# Reading a nanobody's interface with a Lokiarchaeota thioredoxin family protein

The starting design was a 116-residue nanobody set against helices and strands of its target, a thioredoxin family protein from Candidatus Lokiarchaeota. Nothing was measured at the bench: every structure and effect on binding here is a model's prediction.

Target: MDQTNEKLKVDIYVPLDACACEWDKFINRVFETLTPYLNFIDYNTKNLNSEEAYNLNLHGKCVVIEGKKVISASYLLKNEITNILKEKGLI

Starting nanobody: EVQLVESGGGLVQPGRSLTLSCAASGFTITDIQMGWYRQAPGKQRELVAAIILEALVYADSVKGRFTISRDNAKNSIYLQMNSLRPEDTALYYCAAKGIQTSEQYWGQGTQVTVSS

Here is the predicted structure of the unmutated complex.
């Protein structure tokens, strides 16, 4: 088994082609939440205006956990991340 | 070829300041996310500060004391470390990560030791 699969995959989608003013506060809040857990997270920042985002049916800035759980409201992210990390035994 | 070269580490007394520098070569840093990580003996490497897209991110333990900055003309980032504490003692690494990729590049590290 691949040892890199032990980290939680977290993808952050924002419209990189748009003005940063539309997504900078979202990015700040997301990483403020993620920072205590970054040793357990494999994060990637991605363009919402991409084939990958279209194929996932993503409509706005969001966080996608493990390629399937979509979280659009940054205030929900802490609870979701901590619950999943506890379920995986990482915290 | 990508290279990250850290400098500015040293031995300092508690309460003093240091500035770390990381010079990047082999790529243009305009679409790259860069940051500082540290690893103390016997501990896992942890994020200290990063510039992620347009956001500045700091570990809780360094907020208000450390400041990350970028100078695009010099293709470099800096970490201003104020009010240093013994627990800040670590090997400090510069790291770079591209957008839409999990690849991450690392420097060799610069040692910071905070001791009386």
């Amino acid at each position: 088994m691949d040892q890199t699969n032990e980290k939680l995959k977290v993808d952050i989608y924002v419209p990189l082609d748009a003005c940063a003013c539309e997504w900078d506060k979202f990015i700040n809040r997301v990483f403020e939440t993620l920072t205590p857990y970054l040793n357990f997270i494999d994060y990637n920042t991605k363009n919402l205006n991409s084939e990958e985002a279209y194929n996932l049916n993503l409509h706005g800035k969001c966080v996608v956990i493990e390629g399937k759980k979509v979280i659009s409201a940054s205030y929900l992210l802490k609870n979701e991340i901590t619950n999943i990390l506890k379920e995986k035994g990482l915290i | 070829e990508v290279q990250l070269v850290e400098s500015g580490g040293g031995l300092v007394q508690p309460g003093r300041s240091l500035t770390l520098s990381c010079a990047a070569s082999g790529f243009t840093i305009t679409d790259i996310q860069m940051g500082w990580y540290r690893q103390a003996p016997g501990k896992q490497r942890e994020l200290v500060a990063a510039i992620i897209l347009e956001a500045l991110v700091y570990a809780d333990s360094v907020k208000g004391r450390f400041t990350i900055s970028r100078d695009n003309a010099k293709n470099s980032i800096y970490l201003q470390m104020n009010s240093l504490r013994p627990e800040d003692t670590a090997l400090y690494y510069c790291a770079a990560k591209g957008i839409q990729t999990s690849e991450q590049y690392w420097g060799q590290g610069t040692q910071v030791t905070v001791s009386s």

Residues are numbered sequentially along each chain, without an antibody numbering scheme. The nanobody's CDR2 loop supplied much of the hydrophobic contact, with Ile52 and Val57 on target Phe31, and Leu53 among target Leu16, Trp23, Ile27 and Thr45. In CDR3, Lys97, Gln100 and Ser102 hydrogen-bonded along a target strand from Tyr43 to Thr45, which CDR1's Gln33 also reached. Framework Leu47 rested on target Leu38.

Each mutant was built from, and compared with, the best design so far, called the parent.

## CDR1 and CDR3 at the target strand

The Gln33Asn mutant was predicted to associate with the target far more readily than the starting design. Glutamine had both hydrogen-bonded to target Thr45 and pressed against it. Asparagine, one methylene shorter, kept only the bond, while binder Ile52 gained contact with target Tyr43. The shorter amide may have fitted the space better. This mutant became the parent.

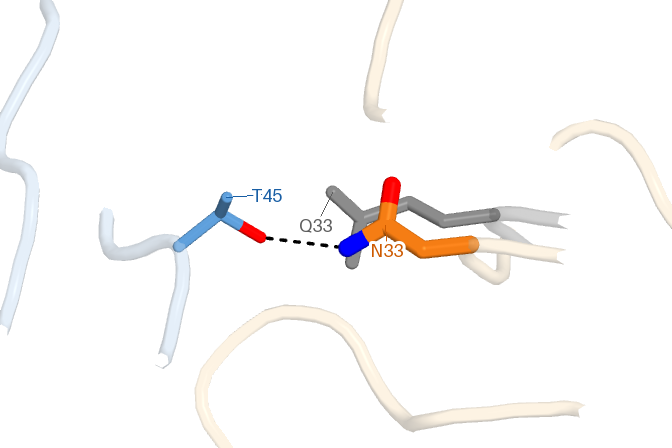
Gln33Asn beside target Thr45, with the old side chain in gray, the new one in orange and the target in blue. Each close-up shows one of several predicted models, with close polar atoms joined by dashes; only those that persist from model to model count as bonds in the text.

With that parent as the baseline, Ile99Leu sharply lowered predicted affinity. This CDR3 isoleucine had only grazed target Leu16 and Thr45. Leucine grazed Thr45 alone, and the nanobody shifted on the target. Such light contacts explain little, though isoleucine's branch next to the backbone may have helped shape the loop.

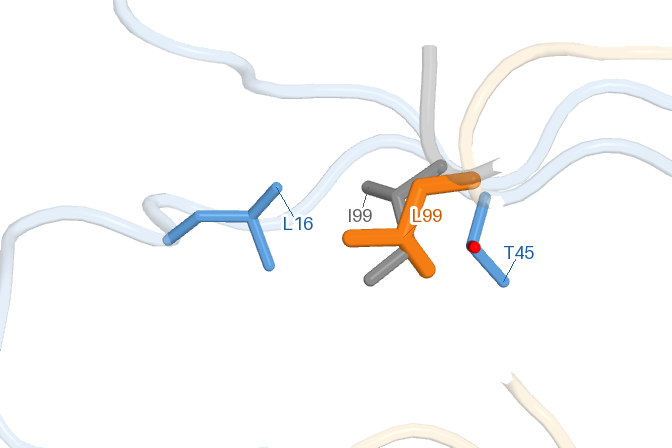
Ile99Leu with target Leu16 and Thr45.

The Gln100His mutant's modelled grip was looser than the parent's. Glutamine had made a backbone-to-backbone hydrogen bond with target Thr45, leaned on target Lys46 and bonded to the backbone of target Asn47. Histidine kept all of this and added packing against Asn47, so the contacts do not account for the loss.

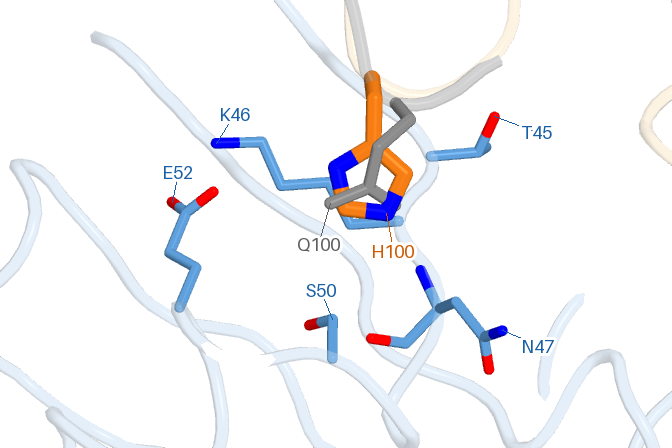
Gln100His with target Thr45, Lys46 and Asn47.

For Lys97Arg, the predicted consequence for complex formation was a large loss. In the parent, lysine formed a salt bridge with target Asp42 and a hydrogen bond to the backbone of target Tyr43. With arginine, the nanobody could not be placed reliably. Positive charge alone was apparently insufficient, perhaps because the broad guanidinium group did not fit where lysine's compact tip had.

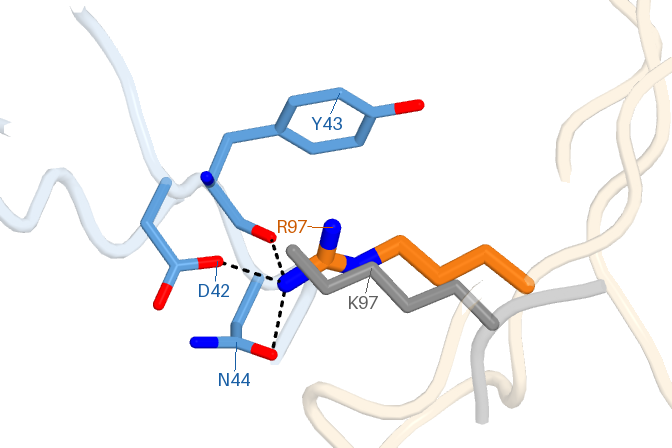
Lys97Arg with target Asp42, Tyr43 and Asn44.

On Asn33Ser, the computed call was worse. Serine lost the hydrogen bond to target Thr45 and found no lasting substitute. It was probably too short, which would put asparagine at a useful length between serine and glutamine.

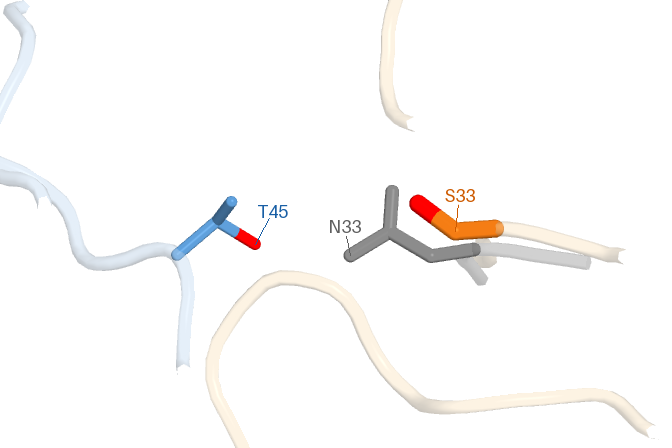
Asn33Ser with target Thr45.

The Gln100Trp mutant was expected to associate far less readily than the parent. Tryptophan held none of glutamine's contacts with target Thr45, Lys46 and Asn47. The nanobody shifted, and its framework picked up contacts with target Thr35 and Asn39. The bulky indole was plausibly hard to accommodate beside the strand.

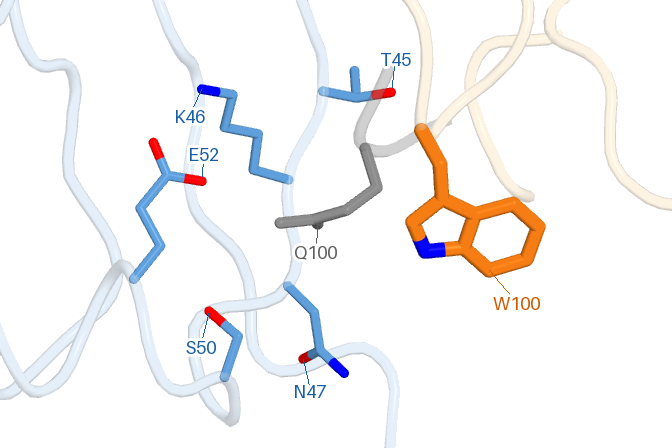
Gln100Trp with target Thr45, Lys46 and Asn47.

Relative to the parent, Lys97Arg + Ser102Ile greatly lowered predicted affinity. Lysine had paired with target Asp42 and serine had rested on target Asn44, but the mutant gave no trustworthy structure to compare. Lys97Arg had done similar damage alone, so the isoleucine's effect remained unknown.

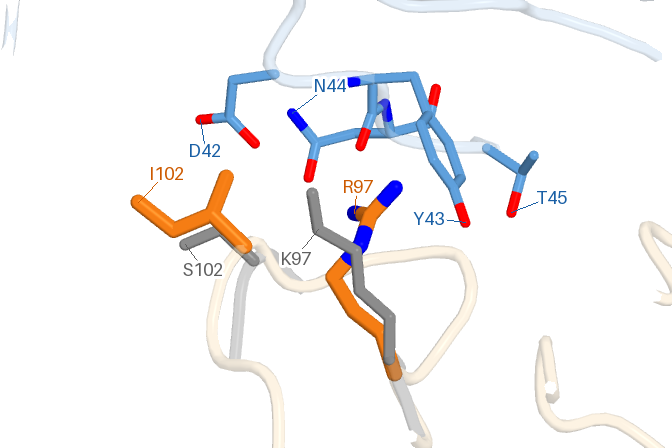
Lys97Arg + Ser102Ile, laid onto the parent's pose, with target Asp42, Tyr43, Asn44 and Thr45.

## CDR2, CDR1 and the helical face

The predicted grip of Asn33Met + Glu54Ser was far looser than before. In the parent, Asn33 bonded to target Thr45, while CDR2's Glu54 lay against target Trp23, near the like charge of target Asp24. The mutant's placement was uncertain, and this result alone could not separate the two replacements.

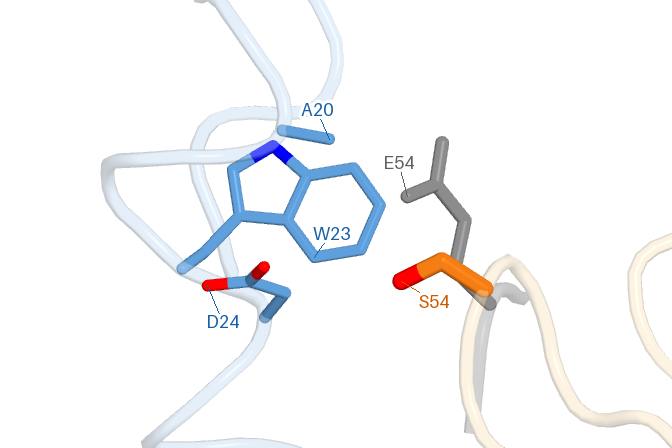
Glu54Ser in the double mutant, laid onto the parent's pose, with target Ala20, Trp23 and Asp24.

Leu56Ile made essentially no difference to modelled complex formation. Neither side chain kept in touch with the target at this CDR2 position, which probably explains the tolerance. The parent retained leucine.

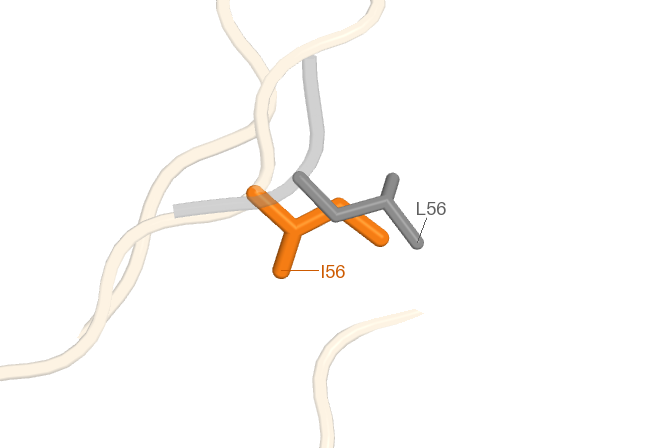
Leu56Ile, with no target residue close enough to draw.

For Glu54Ser alone, the predicted verdict was better. Serine gave up glutamate's contact with target Trp23, but nestled against target Asp24 and hydrogen-bonded to its backbone and to target Asn28. Binder Ala55 also reached target Phe31. A small, neutral hydroxyl likely suited this helix by offering hydrogen bonds without charge repulsion. This mutant became the parent, and it pointed to methionine as the trouble in Asn33Met + Glu54Ser.

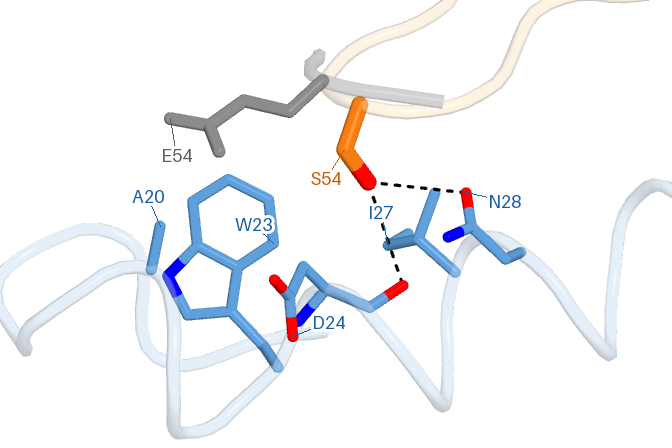
Glu54Ser with target Trp23, Asp24 and Asn28.

The Ile52Pro mutant was predicted to associate less readily than this new parent. Proline still touched target Phe31 and Tyr43, but binder Ser54 lost its packing against target Asp24, as did binder Val57 against target Thr35. Proline's constrained backbone may have bent the loop at its neighbors' expense.

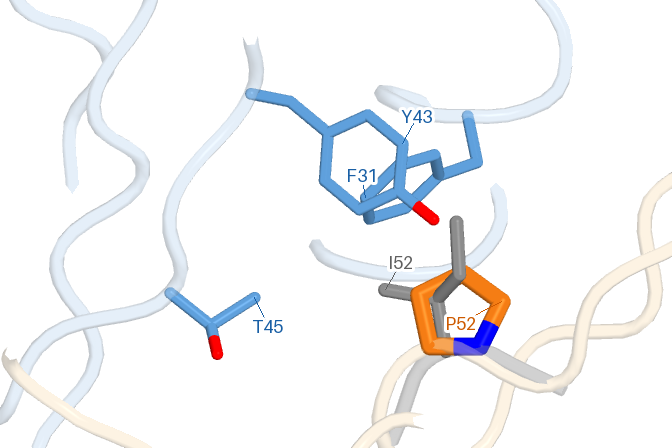
Ile52Pro with target Phe31, Tyr43 and Thr45.

## CDR3 around target Asn44 to Asn47

Against the parent baseline, Gln100Arg steeply lowered computed affinity. No dependable complex emerged to show what replaced glutamine's contacts with target Thr45, Lys46 and Asn47. Arginine's charge may have been unwelcome near that lysine, but bulk is the simpler inference, since it also covers histidine and tryptophan.

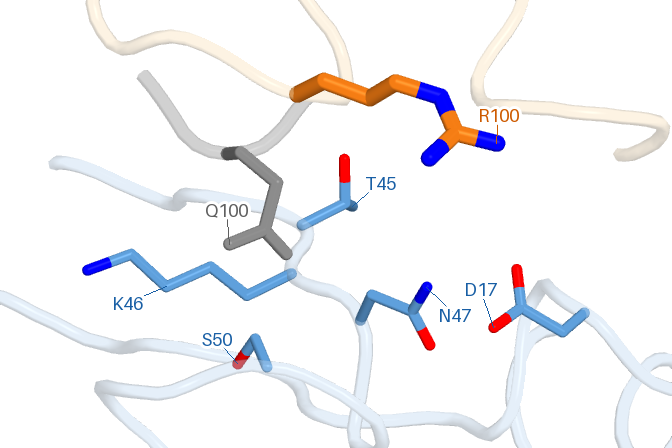
Gln100Arg, laid onto the parent's pose, with target Thr45, Lys46 and Asn47.

The Ser54Thr + Gln100Arg mutant had a much looser predicted grip. Its binding geometry was unresolved, leaving open whether threonine could preserve serine's bonds to target Asp24 and Asn28. Since arginine alone had caused a large loss, threonine could not be judged.

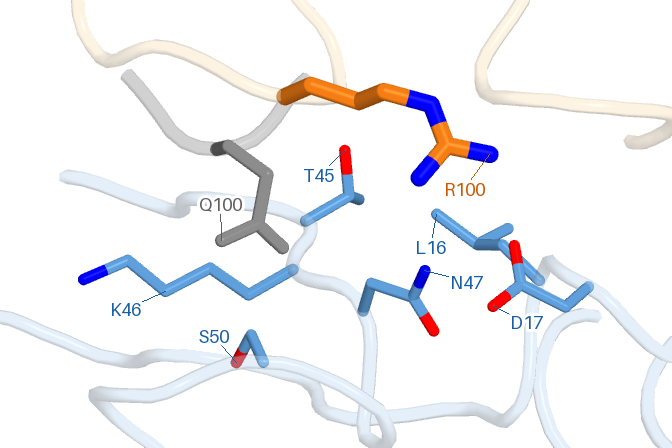
Gln100Arg in the double mutant, laid onto the parent's pose, with target Leu16, Thr45, Lys46 and Asn47.

Ser102Glu left predicted complex formation about where it was. Serine had only brushed target Asn44, whereas glutamate packed against it and formed salt bridges with target Lys9 and Lys46. It also came near target Asp11 and Glu52, so repulsion and the cost of shedding water may have cancelled the attraction. It was not carried forward.

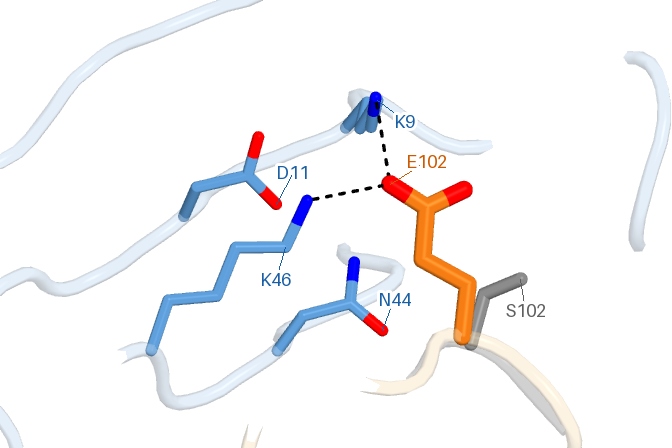
Ser102Glu with target Lys9, Asp11, Asn44 and Lys46.

The computed call on Ile99Thr was no real difference. In this parent, isoleucine lay against target Leu16 and Thr45, and threonine kept only the Leu16 contact. Both branch at the beta carbon, unlike leucine, suggesting that shape mattered more here than hydrophobicity. Isoleucine stayed.

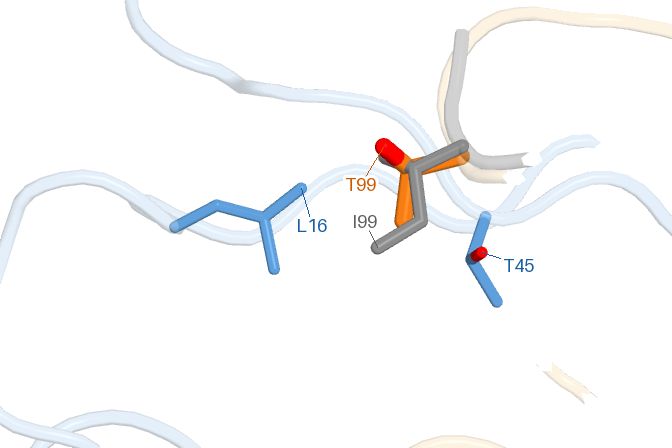
Ile99Thr with target Leu16 and Thr45.

## Across the three loops

The Ser54Asp mutant was modelled as associating less readily than the parent. Aspartate lost serine's bonds to target Asp24 and Asn28 and made no stable contact of its own, while binder Ala55 and Val57 also lost packing. Both acidic residues had now fared worse than serine, consistent with repulsion from target Asp24.

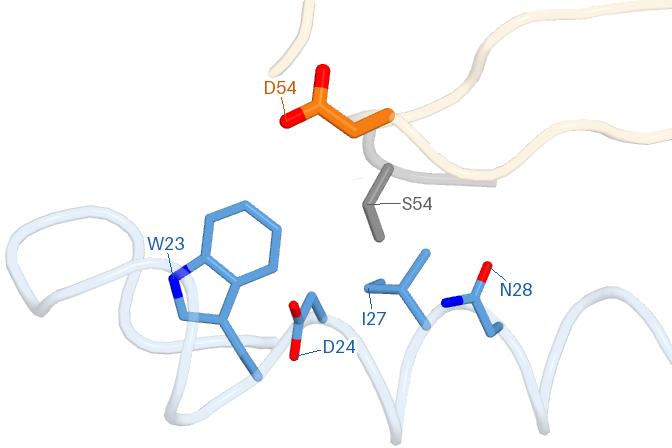
Ser54Asp with target Trp23, Asp24, Ile27 and Asn28.

Compared with the parent, Ile52Met + Lys97Glu cut predicted affinity by a wide margin. The nanobody adopted a different pose. Its residue 52 moved from target Phe31 and Tyr43 to Trp23 and Asp24, and its residue 97 left target Asp42 and Tyr43 for Ala20 and Cys21. Reversing the charge opposite Asp42 is a plausible cause, but neither replacement was tested alone.

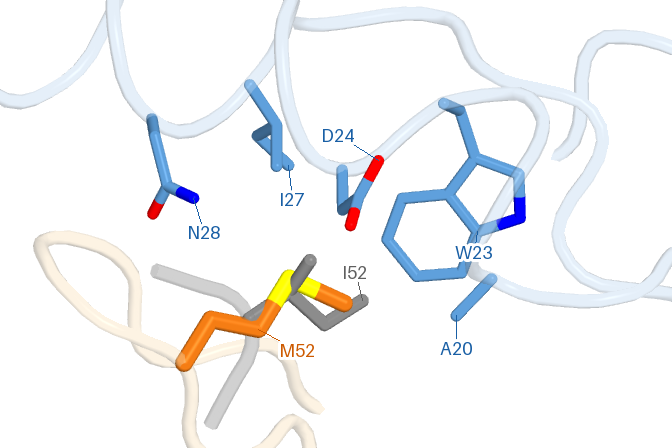
Ile52Met, with the parent laid onto the double mutant's pose, beside target Ala20, Trp23 and Asp24.

The Ile32Tyr + Ser102Gly mutant's predicted grip was tighter than the parent's. Position 32 in CDR1 had no persistent target contact before or after, and glycine, like serine, merely skimmed target Asn44. The contacts changed elsewhere in CDR3: Lys97 gained packing against target Tyr43, Ile99 took over from Gln100 in making a backbone hydrogen bond to target Thr45, and Gln100 left target Lys46 and Asn47 for Leu16. The loops may have settled more favorably, though neither replacement can be credited individually. Both were kept.

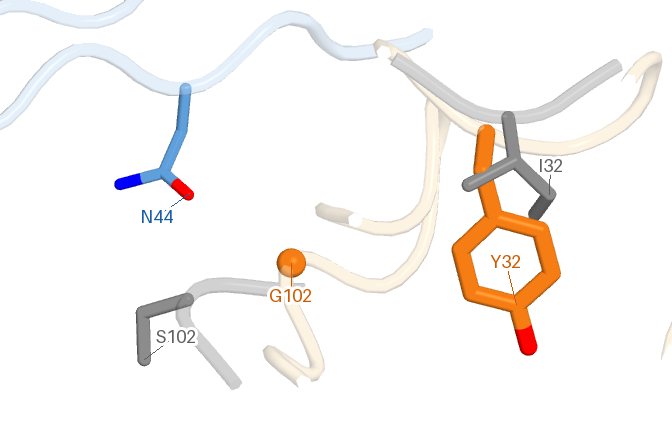
Ile32Tyr + Ser102Gly with target Asn44.

## The whole interface

The best design overall carried Ile32Tyr + Gln33Asn + Glu54Ser + Ser102Gly. Its interface was modelled with confidence, and it was predicted to bind far better than the start.

Final nanobody: EVQLVESGGGLVQPGRSLTLSCAASGFTITDYNMGWYRQAPGKQRELVAAIILSALVYADSVKGRFTISRDNAKNSIYLQMNSLRPEDTALYYCAAKGIQTGEQYWGQGTQVTVSS

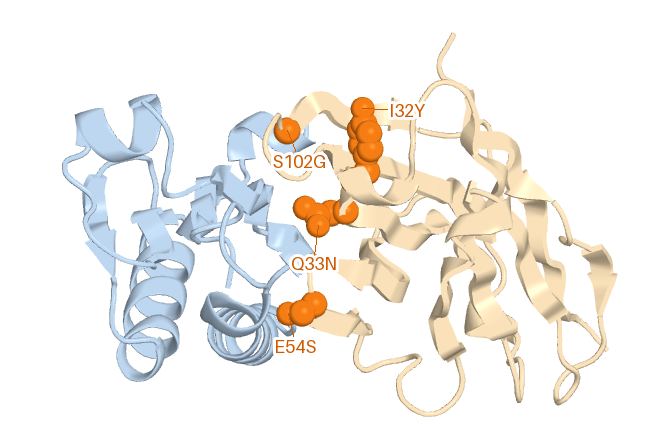
The final complex, with the target in pale blue, the nanobody in pale orange and the side chains that differ from the start as orange spheres.

Against this target, the predictions favor a hydrophobic CDR2 patch beside closely fitted polar contacts. Binder Ile52, Ala55 and Val57 cover target Phe31, while binder Leu53 sits among target Leu16, Trp23 and Ile27, although only position 52 of this patch was varied. The preferred polar residues are Asn33 to reach target Thr45, Lys97 to pair with target Asp42, and a small, neutral Ser54 beside target Asp24 and Asn28. In CDR3, the predictions also favor a beta-branched residue at 99 and glutamine at 100. Binder Tyr32 and Gly102 are supported only as a pair.

On the nanobody, they argue against serine or methionine at 33, proline at 52, negative charge at 54, arginine at 97, leucine at 99 and bulky side chains at 100. Extra contacts alone did not ensure better predicted binding, and both single replacements that improved it made a side chain smaller.